A binder for this site on pyridoxine/pyridoxamine 5'-phosphate oxidase from Mycobacterium tuberculosis faces a mixed surface, where aromatic rings and prolines lie among charged and polar groups. It has to cover the nonpolar parts while leaving the polar ones with a partner or with access to water. All structures and binding effects described here are computed, and none is measured.

Target sequence: MDDDAQMVAIDKDQLARMRGEYGPEKDGCGDLDFDWLDDGWLTLLRRWLNDAQRAGVSEPNAMVLATVADGKPVTRSVLCKILDESGVAFFTSYTSAKGEQLAVTPYASATFPWYQLGRQAHVQGPVSKVSTEEIFTYWSMRPRGAQLGAWASQQSRPVGSRAQLDNQLAEVTRRFADQDQIPVPPGWGGYRIAPEIVEFWQGRENRMHNRIRVANGRLERLQP

Starting design, a 91-residue minibinder: SMEEEAEESEKILDEFLEYPMTKEEEKVYTDVNNAYYKAIASYEKVEELKASGENEKALKVFEEDFLKYLKEFEEKAEELTKMIEESLAAQ

Modelled complex:
């Protein structure tokens, strides 16, 4: 009886002791070092993204986006949909909370949290809108259900219930039922984070993690 | 300016959405919206080519793509306007 009740209760020391171990026997890799960046940050980031996909990470392109709201940090997860020398890009409603925040403070950071592989990648810099061609191209590849969802939702705005949200989706679904192409909704687009600072992190034993930062054309090893 | 013309076109698109369109009108709205995005994307390509000094290619994109999609936008927007006017008159 007492053991069952104790097993349900959260021990205050359990949180303090939670940790994962890292190392070459767990990930099968050598140490992250400057020569991994011989072909630049983009080549390494693409390789790490591919490694995450091959390892079965369910959303390997998911990244935690940090923005500023009235001088305060705010985060949420977004999907990286474009990755090139100009940086990383994601798509959203421009009238969402993140869209309004970026309109005021056009600077962001994003972290790919591949903890399953003992890795993190970080990109931060100035933010700009993606091109109209990029918006139309990506929209055209977006699954129909996601296109309908974008029309049905006023992203970040309150709604009274789940049932109300489901009804909005059902109405949009009926509205477009007779056509194969769904138009881009008003105010839907994308943002690009320029790669002012890029950082790679690789977990190692005893918290002696490898960290390498790319900024202003220079590579620096950072202490963990 | 092109920025002013784009803003006017977006206003036109937004105004159509305030009207409860029939399914046939929705299909034409989709054509108007698609033509708008293609026209603006073509114009952005023209500006990119001009910035890189490829003026002959810029002119070709302007004449063959931008003007084509702008005309499609204007024709489809006029068609949608007429369809809506006919729907209102039939009420």
């Amino acid at each position: 009886m007492d053991d069952d009740a104790q097993m349900v209760a959260i021990d205050k020391d359990q949180l303090a002791r939670m940790r994962g171990e890292y190392g070459p026997e767990k990930d099968g890799c050598g140490d992250l070092d400057f020569d991994w960046l011989d072909d630049g940050w983009l080549t390494l980031l693409r390789r790490w993204l591919n490694d995450a996909q091959r390892a079965g990470v369910s959303e390997p392109n998911a990244m935690v986006l940090a923005t500023v709201a009235d001088g305060k940090p705010v985060t949420r997860s977004v999907l990286c949909k474009i990755l090139d020398e100009s940086g990383v890009a994601f798509f959203t409603s421009y009238t969402s909370a993140k869209g309004e925040q970026l309109a005021v403070t056009p600077y962001a950071s994003a972290t790919f949290p591949w903890y399953q592989l003992g890795r993190q990648a970080h990109v931060q810099g100035p933010v700009s809108k993606v091109s109209t061609e990029e918006i139309f191209t990506y929209w055209s590849m977006r699954p129909r259900g996601a296109q309908l969802g974008a029309w049905a939702s006023q992203q970040s705005r309150p709604v009274g219930s789940r049932a109300q949200l489901d009804n909005q989706l059902a109405e949009v679904t009926r509205r477009f039922a007779d056509q194969d192409q769904i138009p881009v909704p008003p105010g839907w687009g994308g943002y690009r984070i320029a790669p002012e600072i890029v950082e790679f992190w690789q977990g190692r034993e005893n918290r002696m993690h490898n960290r390498i930062r790319v900024a202003n054309g220079r590579l620096e090893r950072l202490q963990p | 300016s092109m920025e002013e013309e784009a803003e006017e076109s977006e206003k036109i698109l937004d105004e159509f959405l305030e009207y409860p369109m029939t399914k046939e009108e929705e299909k034409v709205y989709t054509d108007v919206n698609n033509a708008y995005y293609k026209a603006i994307a073509s114009y952005e390509k023209v500006e990119e080519l001009k910035a890189s000094g490829e003026n002959e290619k810029a002119l070709k994109v302007f004449e063959e793509d931008f003007l084509k999609y702008l005309k499609e936008f204007e024709e489809k927007a006029e068609e949608l306007t007429k369809m809506i006017e006919e729907s209102l008159a039939a009420q």

The binder's second helix supplies most of the starting interface, running from target Arg175 and Asp178, past the loop around Pro183, to the target helix bearing Thr132 and Phe136. Each round edits the working design, meaning the best binder so far.

Round 1 combines L17F and Y37V. Binder Leu17, in helix 1, rests against target Trp151 and Pro186, while Tyr37, in helix 2, covers target Thr132, Phe136 and Val184. Predicted binding deteriorates sharply after these edits, and they are dropped. The binder cannot be placed reliably, so its new contacts are unknown. Valine probably cannot span the surface that tyrosine covers, and phenylalanine may crowd the leucine site.

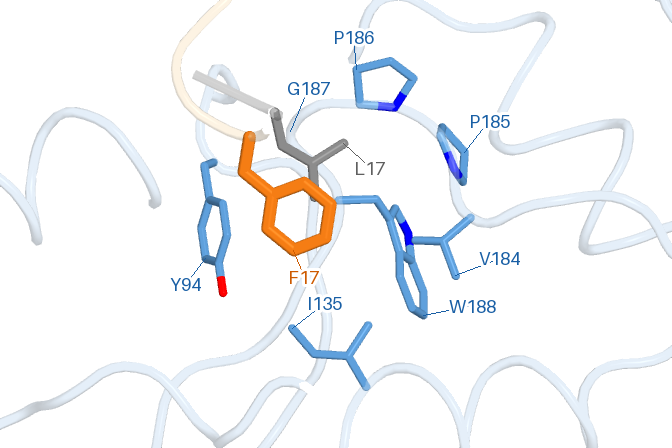
L17F near target Val184, Pro186 and Trp188, with the old binder laid onto the new pose, the old side chain gray, the new one orange and target residues blue. Dashes in these pictures mark polar contacts in a single prediction; some don't hold up in repeat predictions, and the text doesn't count them.

Round 2 makes K27H, T30Y and K38I in helix 2. Binder Lys27 touches target Asp178 and Gln179 and hydrogen-bonds to the Asp178 backbone, Thr30 hydrogen-bonds to target Gln179 beside Gln181 and Pro183, and Lys38 leans on target Phe136. In the prediction, this mutant looks like a large step backward, and it is discarded. No dependable binding mode emerges. Tyrosine may be too large for the threonine site, although either lysine edit could contribute.

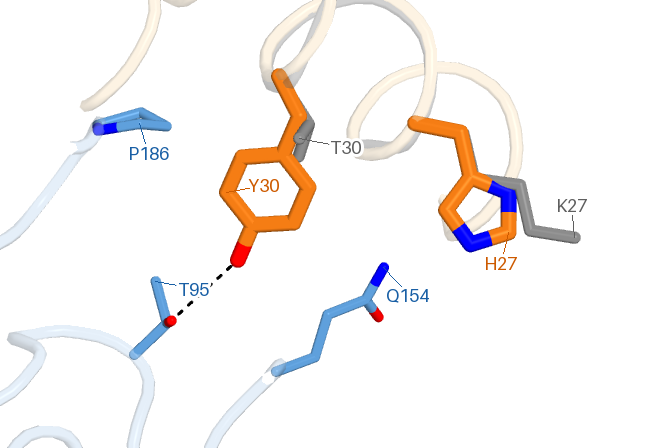
T30Y and K27H with target Thr95, Gln154 and Pro186, the old binder laid onto the new pose.

Round 3 introduces K23N, E26K and A41L, also in helix 2. Binder Lys23 and Glu26 form salt bridges with target Asp178 and Arg175, respectively, and Ala41 meets target Glu133. The binder carrying these edits is predicted to underperform the working design by a wide margin and is set aside. Its position is uncertain, but removing both charge pairs and putting a lysine near an arginine would plausibly be costly.

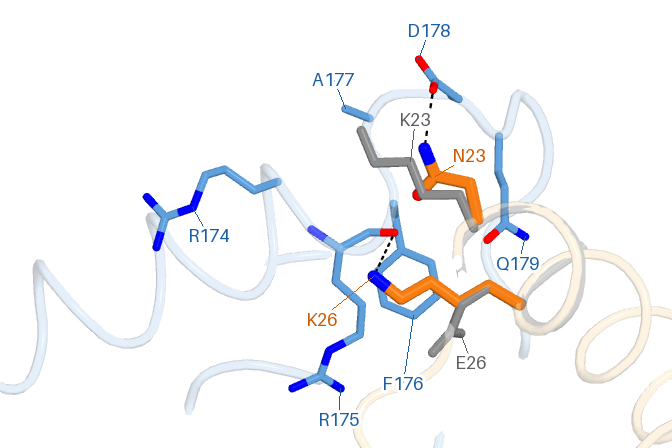
E26K and K23N beside target Arg174, Arg175 and Asp178.

Round 4 pairs K27L with A41S, changing the binder lysine that bonds to the backbone of target Asp178 and the alanine against target Glu133. The expected effect on affinity is strongly detrimental, so neither is kept. The model gives no trustworthy contacts. Leucine has no side-chain hydrogen-bond donor and serine favors a helix less than alanine does, and either could matter.

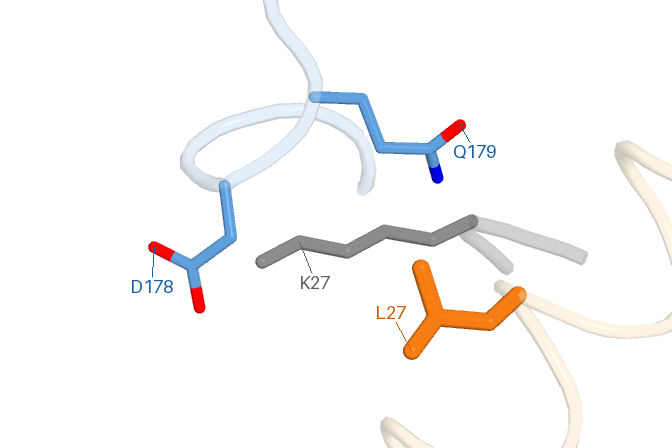
K27L beside target Asp178 and Gln179.

Round 5 tests K23R, N33V and I40N. Along binder helix 2, Lys23 pairs with target Asp178, Asn33 lies on target Pro183 and hydrogen-bonds to the Val184 backbone, and Ile40 touches target Thr132. In modelled binding, the variant is severely impaired, and the working design stands. With no reliable complex to inspect, the likely costs are the hydrogen bond that valine cannot make and the loss of isoleucine's nonpolar surface.

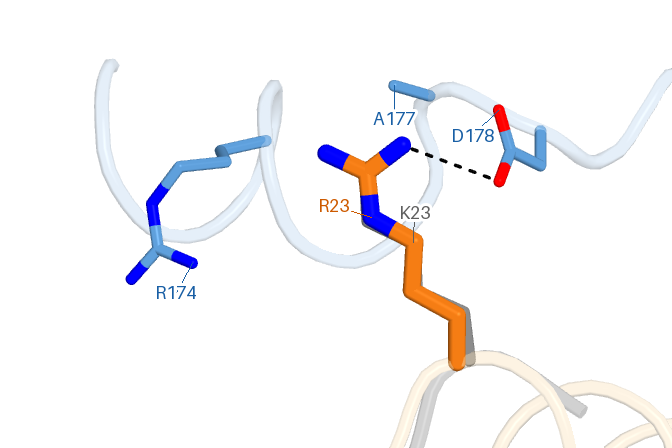
K23R near target Arg174, Ala177 and Asp178.

Round 6 makes M21Y and T30F. Binder Met21, in a loop, only grazes target Arg175, whereas Thr30 sits among target Gln179, Gln181 and Pro183. Computed binding deteriorates greatly, and the pair is dropped. The binder again has no well-defined placement. As in round 2, a ring at position 30 may crowd the target loop, though neither round isolates that edit.

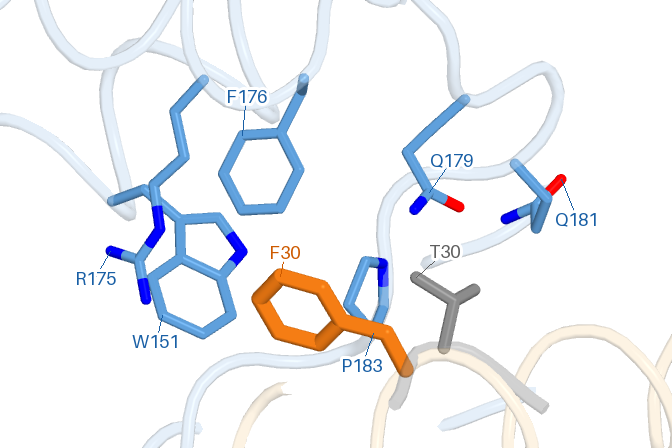
T30F among target Phe176, Gln179, Gln181 and Pro183.

Round 7 combines L17A, at the binder's contact with target Trp151 and Pro186, and V61M, at a helix 3 position with no lasting target contact. The mutant looks like a major setback for predicted binding and is not retained. Its contacts cannot be assigned with confidence. Alanine may leave the nonpolar patch uncovered, or methionine may disturb the binder's own fold.

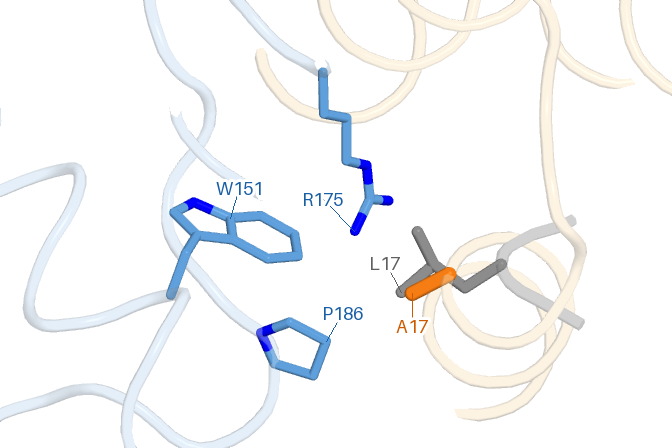
L17A near target Trp151, Arg175 and Pro186.

Round 8 introduces M21K and E26Y. Both old binder residues reach target Arg175, Met21 faintly and Glu26 through a salt bridge. This binder is predicted to far outperform the working design, and both edits are carried forward. Tyr26 hydrogen-bonds to target Arg175 and lies against both it and Phe176, while binder Tyr29 gains contact with target Trp151. Lys21 makes no persistent contact. A plausible reading is that tyrosine adds a broad ring while still offering the arginine a polar partner.

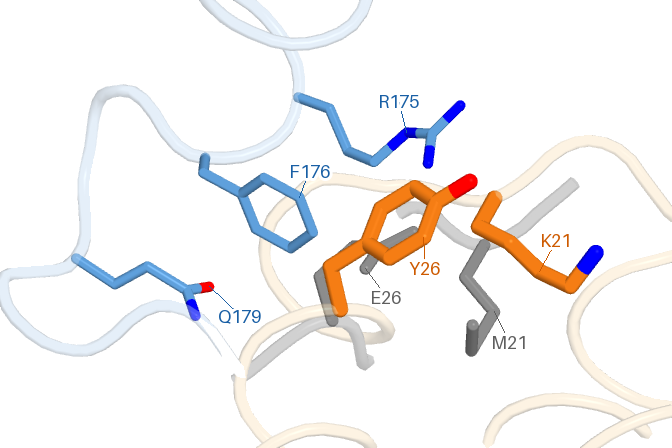
E26Y and M21K with target Arg175, Phe176 and Gln179.

Round 9 makes E5D, Y26E and A35L. Binder Tyr26 engages target Arg175 and Phe176, while Glu5 in helix 1 and Ala35 in helix 2 lie outside the interface. The computed effect on affinity is strongly detrimental, so Tyr26 stays and all three edits are dropped. Glu26 restores the salt bridge and still touches Phe176, but binder Leu17 and Tyr29 lose target Trp151, and binder Lys21 approaches the like-charged Arg175. This supports a preference for tyrosine, although the accompanying edits prevent a clean comparison.

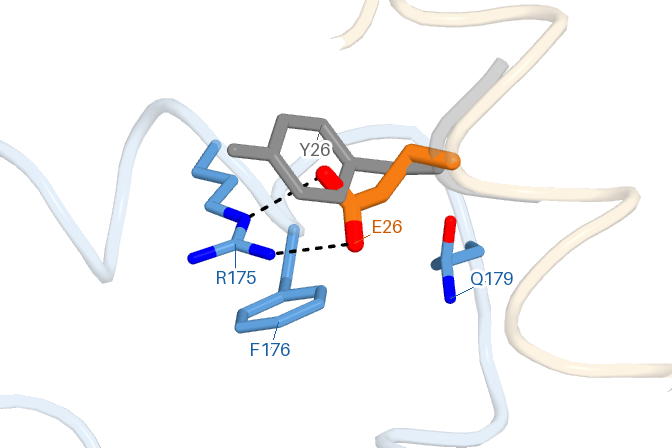
Y26E with target Arg175, Phe176 and Gln179.

Round 10 tests Y26T, T30L and N33I. Binder Tyr26 and Thr30 hydrogen-bond to target Arg175 and Gln179, respectively, and Asn33 rests on target Pro183. The variant's predicted binding is badly impaired, and it is discarded. No clear docking arrangement results. The edits remove a ring and two polar side chains from the contact face, and their effects cannot be separated.

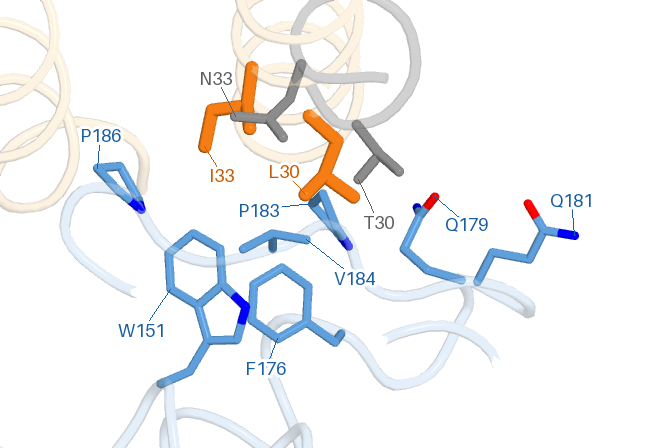
T30L and N33I near target Gln179, Gln181, Pro183 and Val184.

Round 11 combines N33W, N34Y and A41R. In binder helix 2, Asn33 touches target Pro183, Asn34 meets target Phe136 and hydrogen-bonds to Gln181, and Ala41 abuts target Thr132 and Glu133. Modelled binding deteriorates steeply, and none is kept. Trp33 reaches target Phe136, Pro183 and Val184, and Tyr34 bonds to the target Ile182 backbone. However, Arg41 scarcely reaches Glu133, and binder Tyr37 loses target Thr132 and Val184. The larger side chains may win their contacts by displacing better ones.

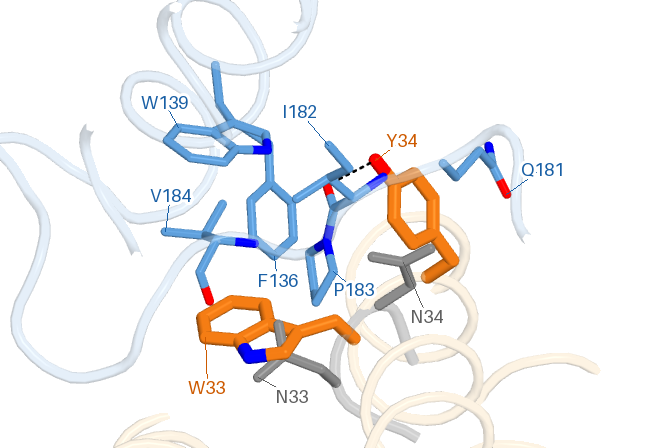
N33W and N34Y with target Phe136, Ile182, Pro183 and Val184.

Round 12 makes D14A and K76Y. Binder Asp14, in helix 1, brushes target Pro186, and Lys76, in helix 3, has no regular target partner. By prediction the mutant looks like a wash, and the working design is retained. Neither new residue engages the target, which fits the outcome. Binder Lys23 shifts its packing from target Asp178 to Arg174, and Tyr26 loses its hydrogen bond to target Arg175, suggesting that this bond is dispensable.

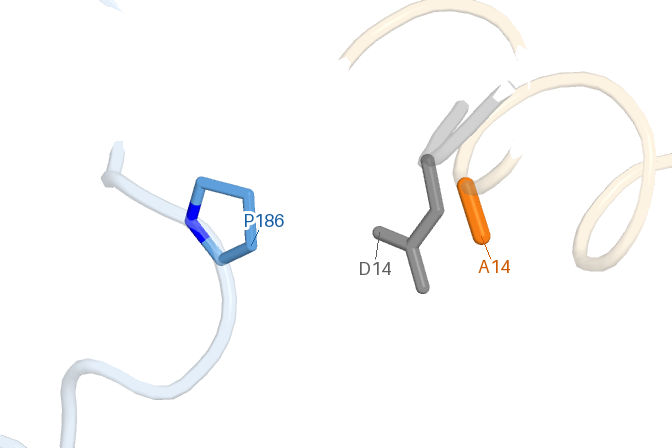
D14A beside target Pro186.

Round 13 pairs N34F with D65S. Binder Asn34 contacts target Phe136 and hydrogen-bonds to Gln181, while Asp65, in helix 3, is off the interface. The edited binder is predicted to outperform the working design by a large margin, and both edits are adopted. Phe34 gives up the hydrogen bond but nestles against target Phe136, Gln181, Ile182 and Pro183. Filling this largely nonpolar patch is the likely benefit, although an indirect contribution from Ser65, which stays clear of the target, cannot be excluded.

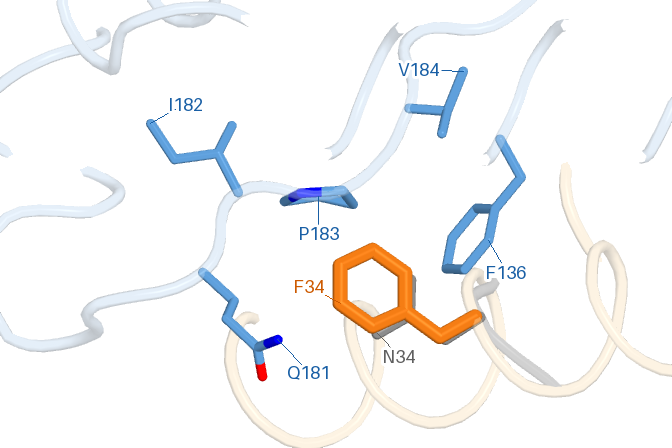
N34F among target Phe136, Gln181, Ile182 and Pro183.

Round 14 introduces A39M and V46T in helix 2 and E86A in helix 3, none at a position in sustained contact with the target. The expected effect on affinity is slightly beneficial, and all three are carried forward. The new residues also stay out of the interface, so contacts do not explain the small gain.

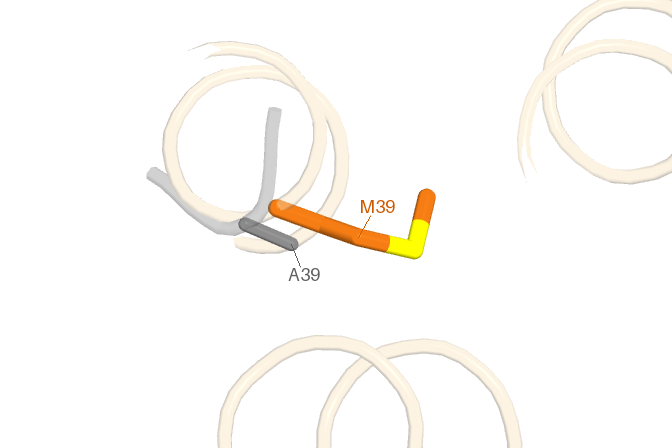
A39M, with no target residue close enough to be drawn.

Round 15 tests K27D, I40H and E44Q in helix 2. Binder Lys27 lies along target Asp178 and Gln179, Ile40 touches target Thr132, and Glu44 hydrogen-bonds to that threonine's side chain and backbone. In computed binding, the variant is heavily impaired, and it is dropped. His40 and Gln44 preserve the Thr132 contacts, but binder Asp27 and Lys23 no longer rest on target Asp178. Binder Tyr26 also loses its bond to target Arg175, and Tyr29 leaves target Trp151. Repulsion between the two aspartates may loosen this end of the helix, and neutral glutamine may hold Thr132 less firmly.

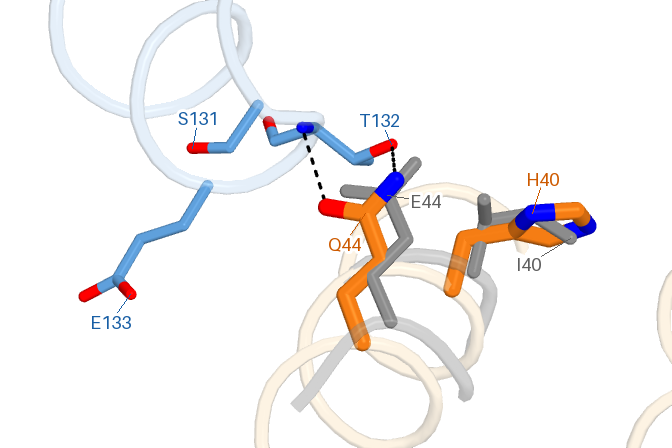
E44Q and I40H with target Ser131, Thr132 and Glu133.

Round 16 makes E48A in helix 2 and E79K in helix 3, replacing binder glutamates that have no stable target contact. Predicted binding remains comparable, and the edits are not adopted. Neither new residue joins the interface, and a hydrogen bond from the backbone of binder Lys27 to target Gln179 disappears without evident cost.

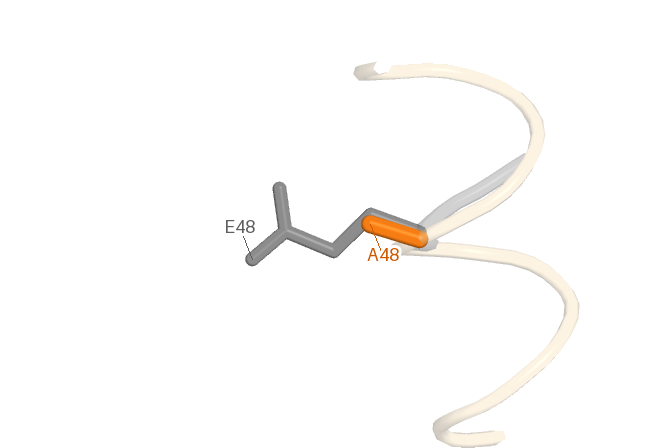
E48A, with no target residue near enough to appear.

The best design overall comes from round 14 and carries M21K, E26Y, N34F, A39M, V46T, D65S and E86A. It is predicted to bind far better than the starting design, and its interface is modelled with confidence.

Final sequence: SMEEEAEESEKILDEFLEYPKTKEEYKVYTDVNFAYYKMIASYEKTEELKASGENEKALKVFEESFLKYLKEFEEKAEELTKMIEASLAAQ

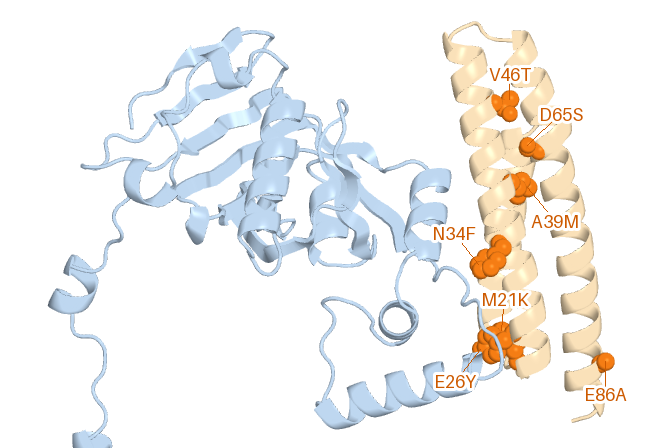
The whole final complex, with the target pale blue, the binder pale orange and side chains that differ from the start as orange spheres.

The predictions favor a binder helix that presents aromatic side chains between polar anchors. Binder Tyr26 covers target Arg175 and Phe176, and Phe34 spans target Phe136 and the Gln181 to Pro183 stretch; each arrives with a large predicted gain, alongside a second edit. Binder Leu17 and Tyr29 cover target Trp151, and Tyr37 links target Thr132, Phe136 and Val184. At one end, binder Lys23 and Lys27 supply positive charge near target Asp178, and at the other, Ile40 and Glu44 give target Thr132 nonpolar contact and hydrogen bonds.

Because the edits come in groups, the cautions are tentative. The predictions favor compact polar residues at binder positions 30 and 33 and alanine at 41. They disfavor variants that shorten Leu17 or Tyr37, bring an acid toward target Asp178, enlarge position 30, or add bulk at 33, 34 and 41 together.